User: The target is a GAF domain-containing protein from a Bacteroidota bacterium: MRRKKRKFSVCNMETSFTEILNSNQSREEKLRLAAEKIRQLKGYSWVGIYDVGDKEITNLAWAGRSEPVIHSFPKDKGLNGRAVMKKQSVIVNDIDKDEDYLLTFTNTQSEIVAPVFDASGRQIVATIDVESEMENAFANEDVIFLEDCARQISGLWSE

The starting binder is a nanobody: QVQLVESGGGVVQPGRSLRLSCAASGSTGTLILMGWYRQAPGKQRELVASILIETGTTNYADSVKGRFTISRDNSKNTMYLQMNSLKPEDTAVYYCYAIRVEYDGGRIVDIKNYWGQGTQVTVSS

Folding the sequences together gives this model.
């Protein structure tokens, strides 16, 4: 086992979200704890978890400095909407170079969104949204990490 | 549609003050937020200050807290940035910014960002 293999606790470790998911907490509290755990595991500045409904994307939880300015917005808007439309993770590493970027009132310079698929793998039910005040904050390793987190928490949409 | 027009930029010595104005026109009735961003040459654009229209809640970048004040005159659809104790590192193009929403049945059905063309502020000896 290399010293560096645990430079961070990776979400693909078997028990990474198990205690949260099996706790007696409400679904809302489980989502809040999941957002905070994602933030802490990678040292992200801000993490949000959003529900993807028929017409709207709605914030269910966040971790970081402040809550989102817009709590609920149309399904086709923002980087969350882009991830839903493309059915894949999306990165904007320089918001100044993205003409369709919907800017929030944080000092956001880069953003990554990973979709959460339902059990069939066909329908997106949620997104994990990560924002940074630094340009070029996200790479393929963040995609891998967030998609693994997405798979682990997807059961919160199985009701 | 919203148009934003900045004014009040200029060249000043360190320690002096400037007041920027941003006049908003068009479909301004559903603006939810206005603010100022700045960009210096070779640097990324950064938030300076913002104000929520409904509540008047303000937010400031740490670099300007205590020196800059954002305010708004609803009767004129005009936002201001009072910039005191200016420093050379405040040199940048300052952009007015706004978020407009559209409602249908109490739900937000569209969101747009609007930007002004920018006004230059230069702080130098």
């Amino acid at each position: 086992m290399r010293r560096k293999k645990r430079k961070f606790s990776v979400c693909n470790m078997e028990t990474s979200f198990t205690e949260i998911l099996n706790s007696n907490q409400s679904r809302e509290e489980k989502l809040r704890l999941a957002a905070e755990k994602i933030r802490q595991l990678k040292g992200y500045s801000w993490v949000g978890i959003y529900d993807v409904g028929d017409k709207e994307i709605t914030n269910l939880a966040w971790a970081g400095r402040s809550e989102p300015v817009i709590h609920s917005f149309p399904k086709d808007k923002g980087l969350n909407g882009r991830a839903v439309m493309k059915k894949q993770s999306v990165i904007v590493n320089d918001i100044d170079k993205d003409e369709d970027y919907l800017l929030t009132f944080t000092n956001t310079q880069s953003e990554i969104v990973a979709p959460v698929f339902d059990a069939s793998g066909r329908q997106i039910v949620a997104t994990i949204d990560v924002e940074s005040e630094m340009e070029n904050a996200f790479a393929n390793e963040d995609v891998i990490f967030l998609e693994d987190c997405a798979r682990q928490i997807s059961g919160l949409w199985s009701e | 549609q919203v148009q934003l027009v900045e004014s009040g930029g200029g060249v000043v010595q360190p320690g002096r003050s400037l007041r920027l104005s941003c006049a908003a026109s068009g479909s301004t009735g559903t603006l939810i937020l206005m603010g100022w961003y700045r960009q210096a040459p070779g640097k990324q654009r950064e938030l300076v200050a913002s104000i929520l229209i409904e509540t008047g809640t303000t937010n400031y970048a740490d670099s300007v807290k205590g020196r800059f004040t954002i305010s708004r005159d609803n009767s004129k659809n005009t936002m201001y940035l009072q910039m005191n104790s200016l420093k050379p590192e405040d040199t940048a193009v300052y952009y007015c910014y706004a978020i407009r929403v559209e409602y249908d049945g109490g739900r937000i059905v569209d969101i747009k960002n609007y930007w002004g063309q920018g006004t230059q502020v230069t702080v130098s000896s």

Where does it sit?

Expert: Its CDRs and framework cover the target loops around V69, I70 and L102 to N107, with charged target residues E56, K77 and D96 nearby. Numbering is sequential along each chain, not by an antibody scheme. Every structure and outcome here is computed, and none rests on a binding measurement.

User: The first trial mutates the binder with G35K, Y97R and V109A. What do the old residues touch?

Expert: G35 in CDR1 grazes target F105. In CDR3, Y97 packs against target L103 and F105 and hydrogen-bonds to the L103 backbone, while V109 brushes target P74. The variant ranks far worse than the parent sequence, the best design so far. It has no reliable pose, perhaps because two long, positive side chains suit this hydrophobic patch poorly.

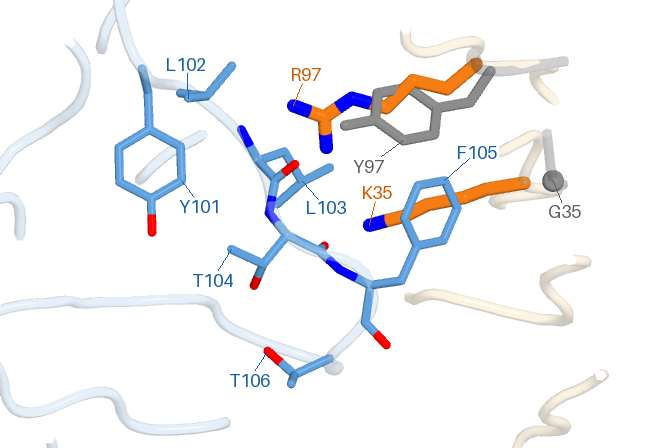
Y97R and G35K overlaid on the parent pose near target L103 and F105, with old side chains gray, new ones orange and target residues blue. The close-ups each come from a single predicted structure, whose polar contacts are dashed; a bond that most other predictions lack is treated as absent in the text.

User: What about L33P with R107L?

Expert: L33 in CDR1 rests on target V69 and F105, and R107 in CDR3 forms a salt bridge with target E56. The ranking is about the same, so the parent sequence stays. Proline keeps both hydrophobic contacts, and leucine lies against E56 without pairing charges. The bridge may be dispensable, or new packing by binder I99 may offset its loss.

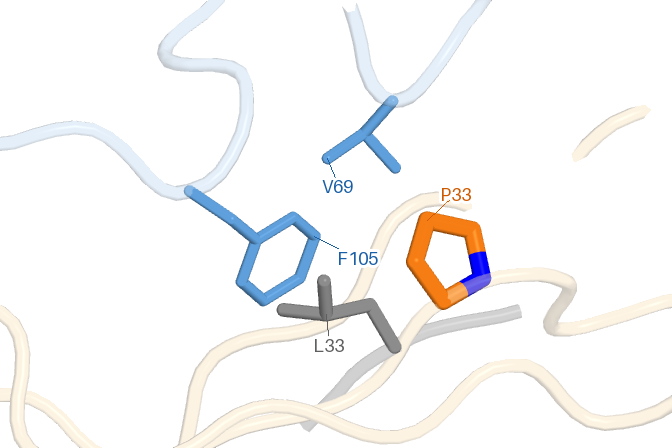
L33P beside target V69 and F105.

User: And L33V, Y97W and I99N?

Expert: Besides L33 and Y97 on the hydrophobic patch, this changes I99 in CDR3, which lightly touches target I70, L103 and F105. It ranks far worse, and no dependable pose emerges. Tryptophan may crowd the patch, or asparagine may be too polar for it.

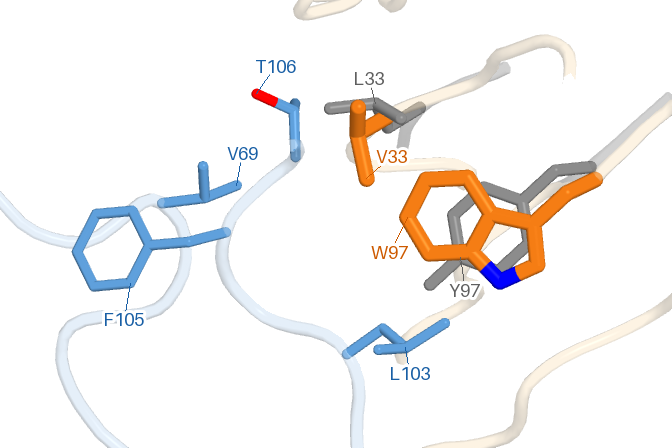
Y97W and L33V with target V69, L103 and F105.

User: How do L33I and G105D fare?

Expert: L33 lies on target V69 and F105, while binder G105 in CDR3 has no lasting contact. This pair ranks better, and both mutations enter the parent sequence. Isoleucine touches the same two residues and the aspartate makes no steady contact, so the contacts do not explain the gain.

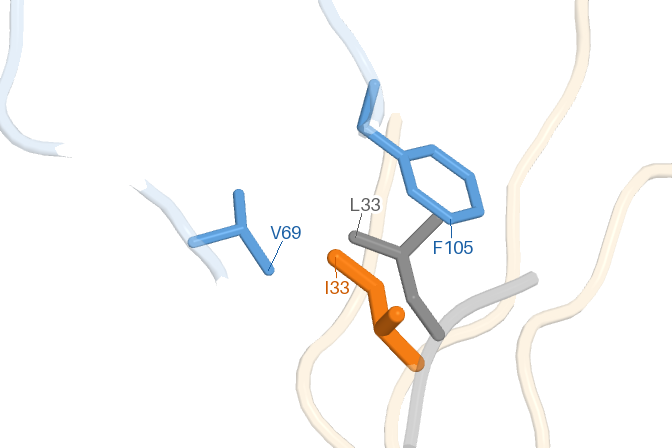
L33I next to target V69 and F105.

User: What happens with Y97D, D110T and I111K?

Expert: All lie in CDR3. Y97 holds target L103, D110 forms a salt bridge with target K77, and I111 nestles against target I70, F73 and L102. The result ranks far worse, with no trustworthy pose. Charging two packing positions while removing a charge pair is plausibly costly.

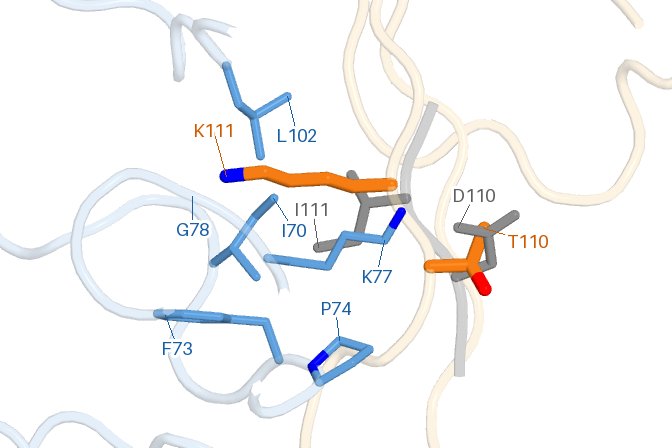
I111K and D110T overlaid on the parent pose near target I70, F73, K77 and L102.

User: What of S50T, I99L and D110W?

Expert: S50 in CDR2 touches target F105, I99 now packs on target T104 and F105, and D110 pairs with target K77. Together the mutations rank worse. Threonine keeps F105 and leucine meets I70 and F105, but tryptophan only skims target P74. The lost salt bridge is a possible cause.

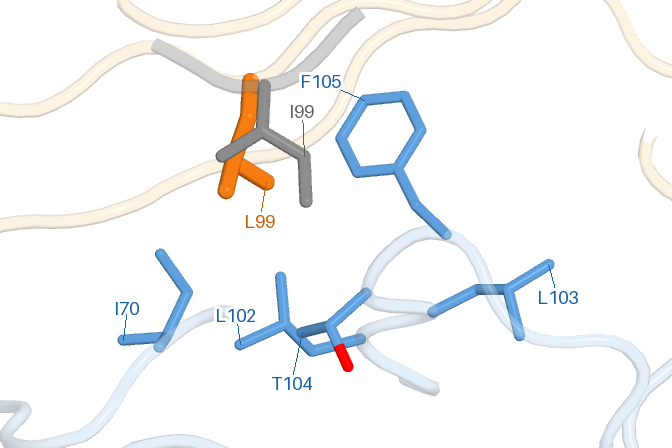
I99L among target I70, T104 and F105.

User: How about I32R with S50V?

Expert: I32 in CDR1 leans on target I70, and S50 on target F105. This variant ranks far worse. Valine still reaches F105, whereas arginine finds no steady partner. Losing the hydrophobic contact with I70 may matter, though valine could share the blame.

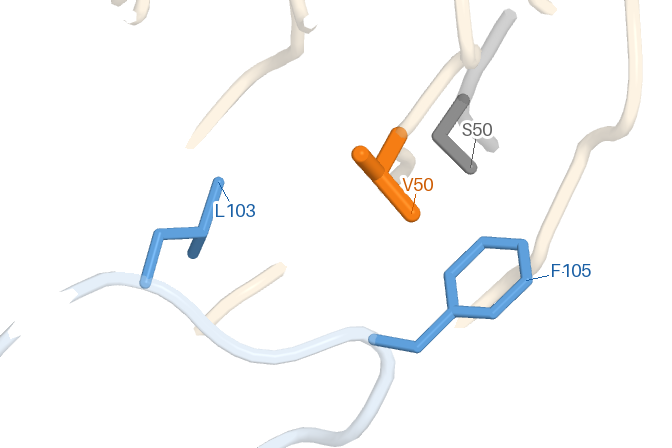
S50V near target L103 and F105.

User: And V109W with I111F?

Expert: V109 only brushes target P74, while I111 sits against target I70, F73 and L102. The pair ranks far worse. Tryptophan still just grazes P74, and phenylalanine keeps the old partners while adding target K77 and T104. The contacts do not account for the drop, though the extra bulk might strain CDR3.

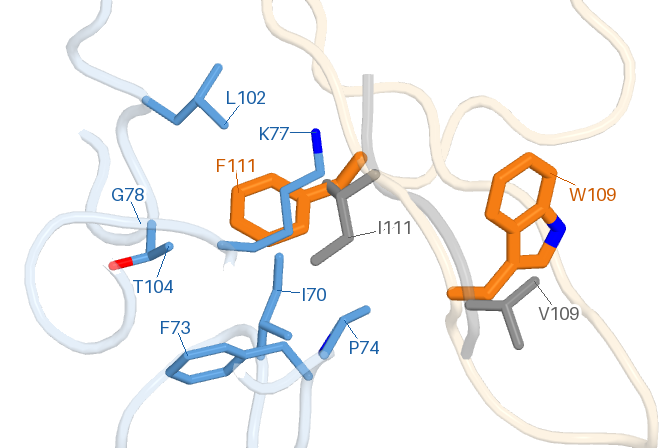
I111F and V109W with target I70, F73, P74 and L102.

User: What do R107S and N113V do?

Expert: R107 bridges to target E56 and also lies against the like-charged target K55. N113 in CDR3 packs on target L102. The mutations rank far worse and leave the pose uncertain. Since an earlier variant tolerates leucine at 107, the missing bridge alone seems an unlikely explanation.

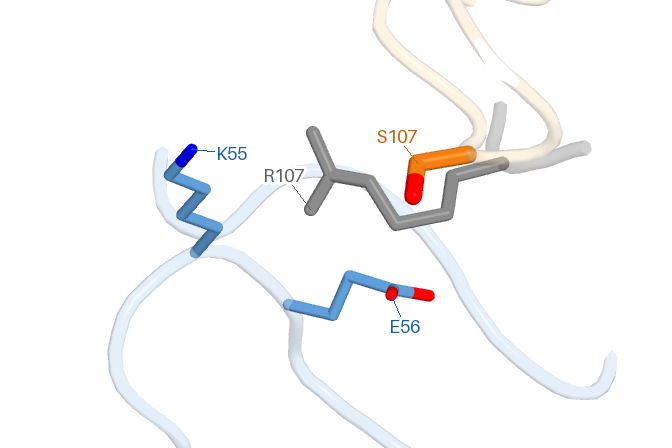
R107S overlaid on the parent pose beside target K55 and E56.

User: What about S50R, I108L and D110Q?

Expert: S50 meets target F105, I108 in CDR3 rests on target P74, and D110 pairs with target K77. Their replacement ranks far worse, with no convincing pose. Arginine may be too large for the space by F105, and glutamine lacks the charge to complement K77.

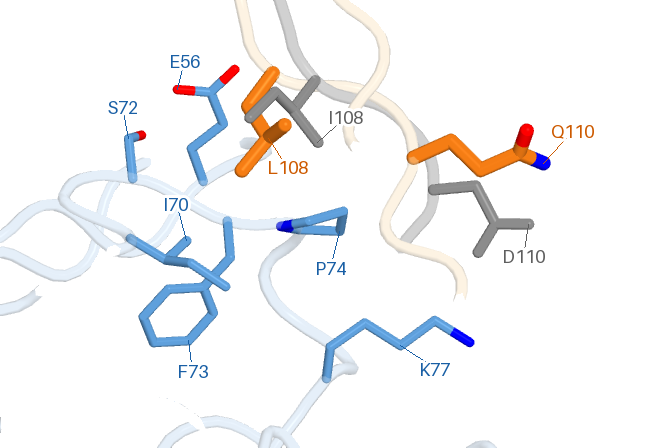
I108L and D110Q near target P74 and K77.

User: How does G35R do with A98L?

Expert: G35 and the CDR3 residue A98 both make only glancing contact with target F105. The variant ranks far worse. Arginine hydrogen-bonds to the backbone of target T104 and F105 and packs on T106, while leucine has no steady contact. Those new bonds may not repay the cost of burying a charge or fitting larger side chains.

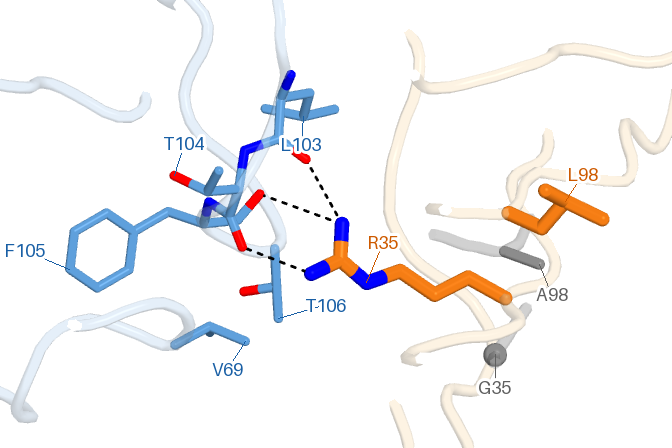
G35R and A98L by target T104, F105 and T106.

User: And Y97F, R107H and N113M?

Expert: Y97 packs on target L103 and F105 and bonds to the L103 backbone, R107 pairs with target E56, and N113 touches target L102. This set ranks far worse and yields no reliable pose. Phenylalanine lacks tyrosine's hydroxyl, which may matter, but the other mutations cloud that reading.

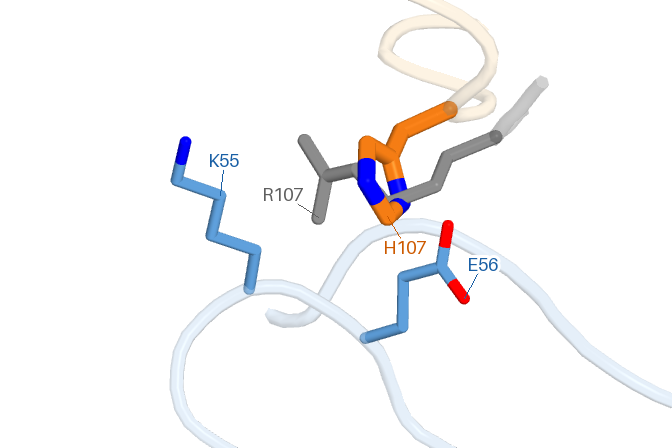
R107H beside target K55 and E56.

User: What comes of Y97L, I108W and D110E?

Expert: The old residues contact target L103 and F105, P74, and K77, respectively. The trial ranks far worse, and the pose is unresolved. Glutamate keeps the negative charge, so losing tyrosine or adding tryptophan's bulk may be responsible, although the longer acid could also fit poorly.

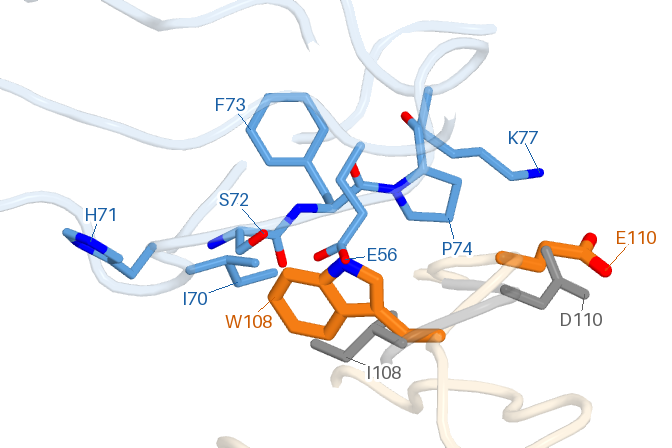
I108W and D110E overlaid on the parent pose near target P74 and K77.

User: How about L31I, I99L and R100A?

Expert: L31 in CDR1 and R100 in CDR3 have no steady target contact, while I99 packs on target T104 and F105. The combination ranks better, and all three join the parent sequence. Leucine 99 packs on target I70 and T104, binder S50 gains target T106, and binder N59 hydrogen-bonds to target N107. Positions 31 and 100 still lack steady contacts. The leucine may fit more snugly, but I99L also appears in a variant that ranks worse, so it cannot take sole credit.

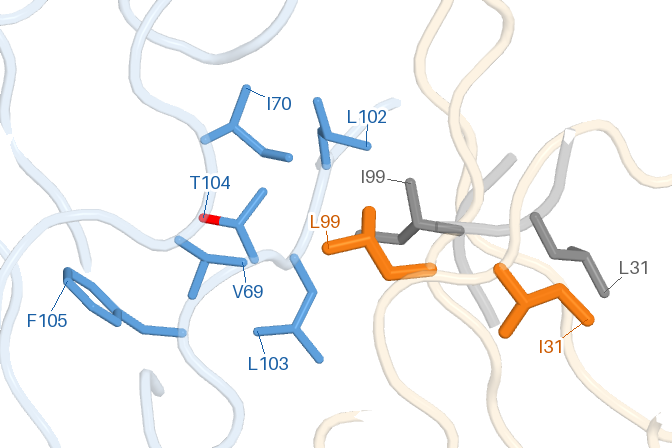
I99L and L31I with target V69, I70 and T104.

User: What happens with Y97R and R107P?

Expert: Y97 packs against target L103 and bonds to its backbone, and R107 bridges to target E56. These mutations rank far worse. Arginine 97 keeps both L103 interactions, but proline hardly reaches E56, and binder N59, L99 and N113 each lose a contact. A charge beside L103 or a proline-distorted CDR3 could be the cause.

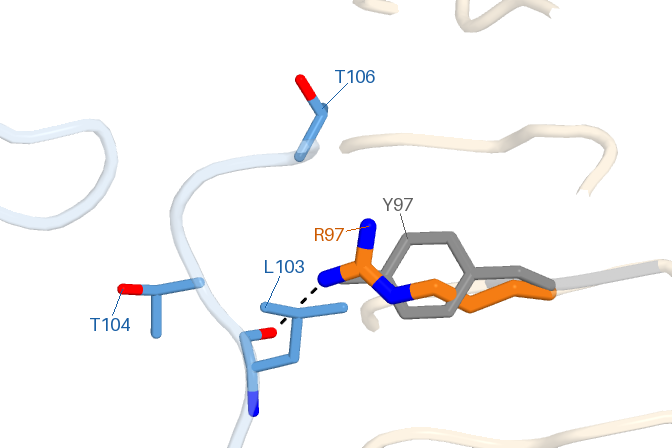
Y97R near target L103, T104 and T106.

User: And I32V, I33A and L52T?

Expert: I32 now just skims target V69, I33 packs on target V69 and T106, and L52 in CDR2 has no stable contact. The variant ranks far worse. Valine grazes target I70, alanine touches target F105 instead of its old partners, and threonine stays out of contact. Framework Q44 and R45 lose hydrogen bonds to target D94, D96 and Q109, suggesting that the smaller side chains let the binder shift.

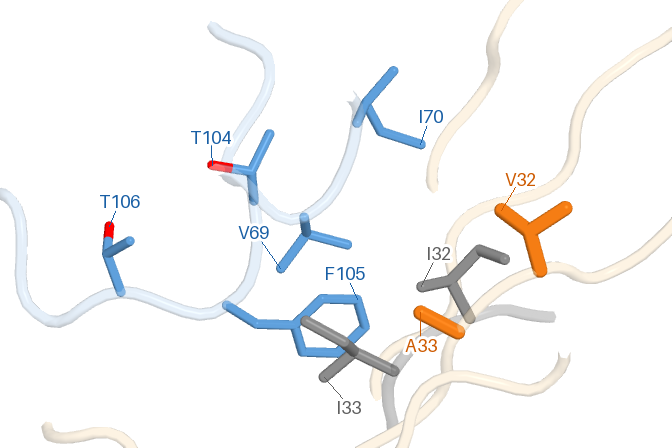
I33A and I32V near target V69, I70 and F105.

User: Which design is best overall?

Expert: The one carrying L31I, L33I, I99L, R100A and G105D ranks far better than the start and has a confidently predicted interface: QVQLVESGGGVVQPGRSLRLSCAASGSTGTIIIMGWYRQAPGKQRELVASILIETGTTNYADSVKGRFTISRDNSKNTMYLQMNSLKPEDTAVYYCYALAVEYDDGRIVDIKNYWGQGTQVTVSS

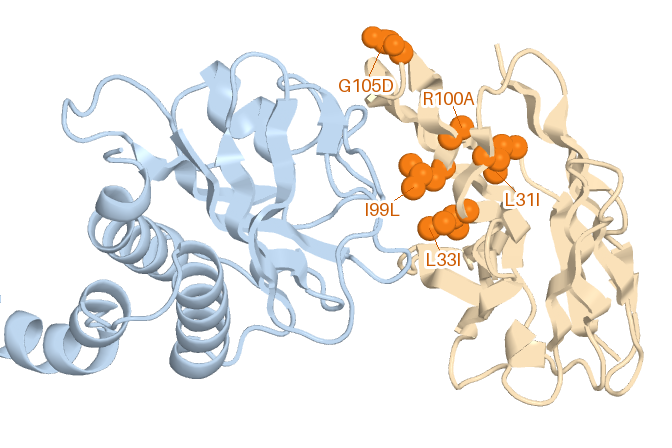
The final complex, with the target pale blue, the binder pale orange and side chains that differ from the start as orange spheres.

User: What does this target want from a binder?

Expert: The predictions favor medium-sized hydrophobic side chains against its loops: binder I33 on target V69 and T106, L99 on I70 and T104, and I111 on I70 and L102. Around target L103 they favor binder Y97 and N113, which both pack on it and bond to its backbone, backed by the aromatic Y37 and W115. Every variant that replaces Y97 ranks far worse, though none changes it alone.

At the rim, the favored design is polar. Binder Q44 and R45 hydrogen-bond around target D96 and Q109, and binder N59 to target N107. Binder D110 pairs with target K77, and R107 with target E56, the latter apparently less essential.

The predictions disfavor long, positive side chains at binder positions 32, 35 and 50, charges at 97 and 111, and added aromatic bulk from 108 to 111. Because the mutations come in groups, each of these preferences is an inference.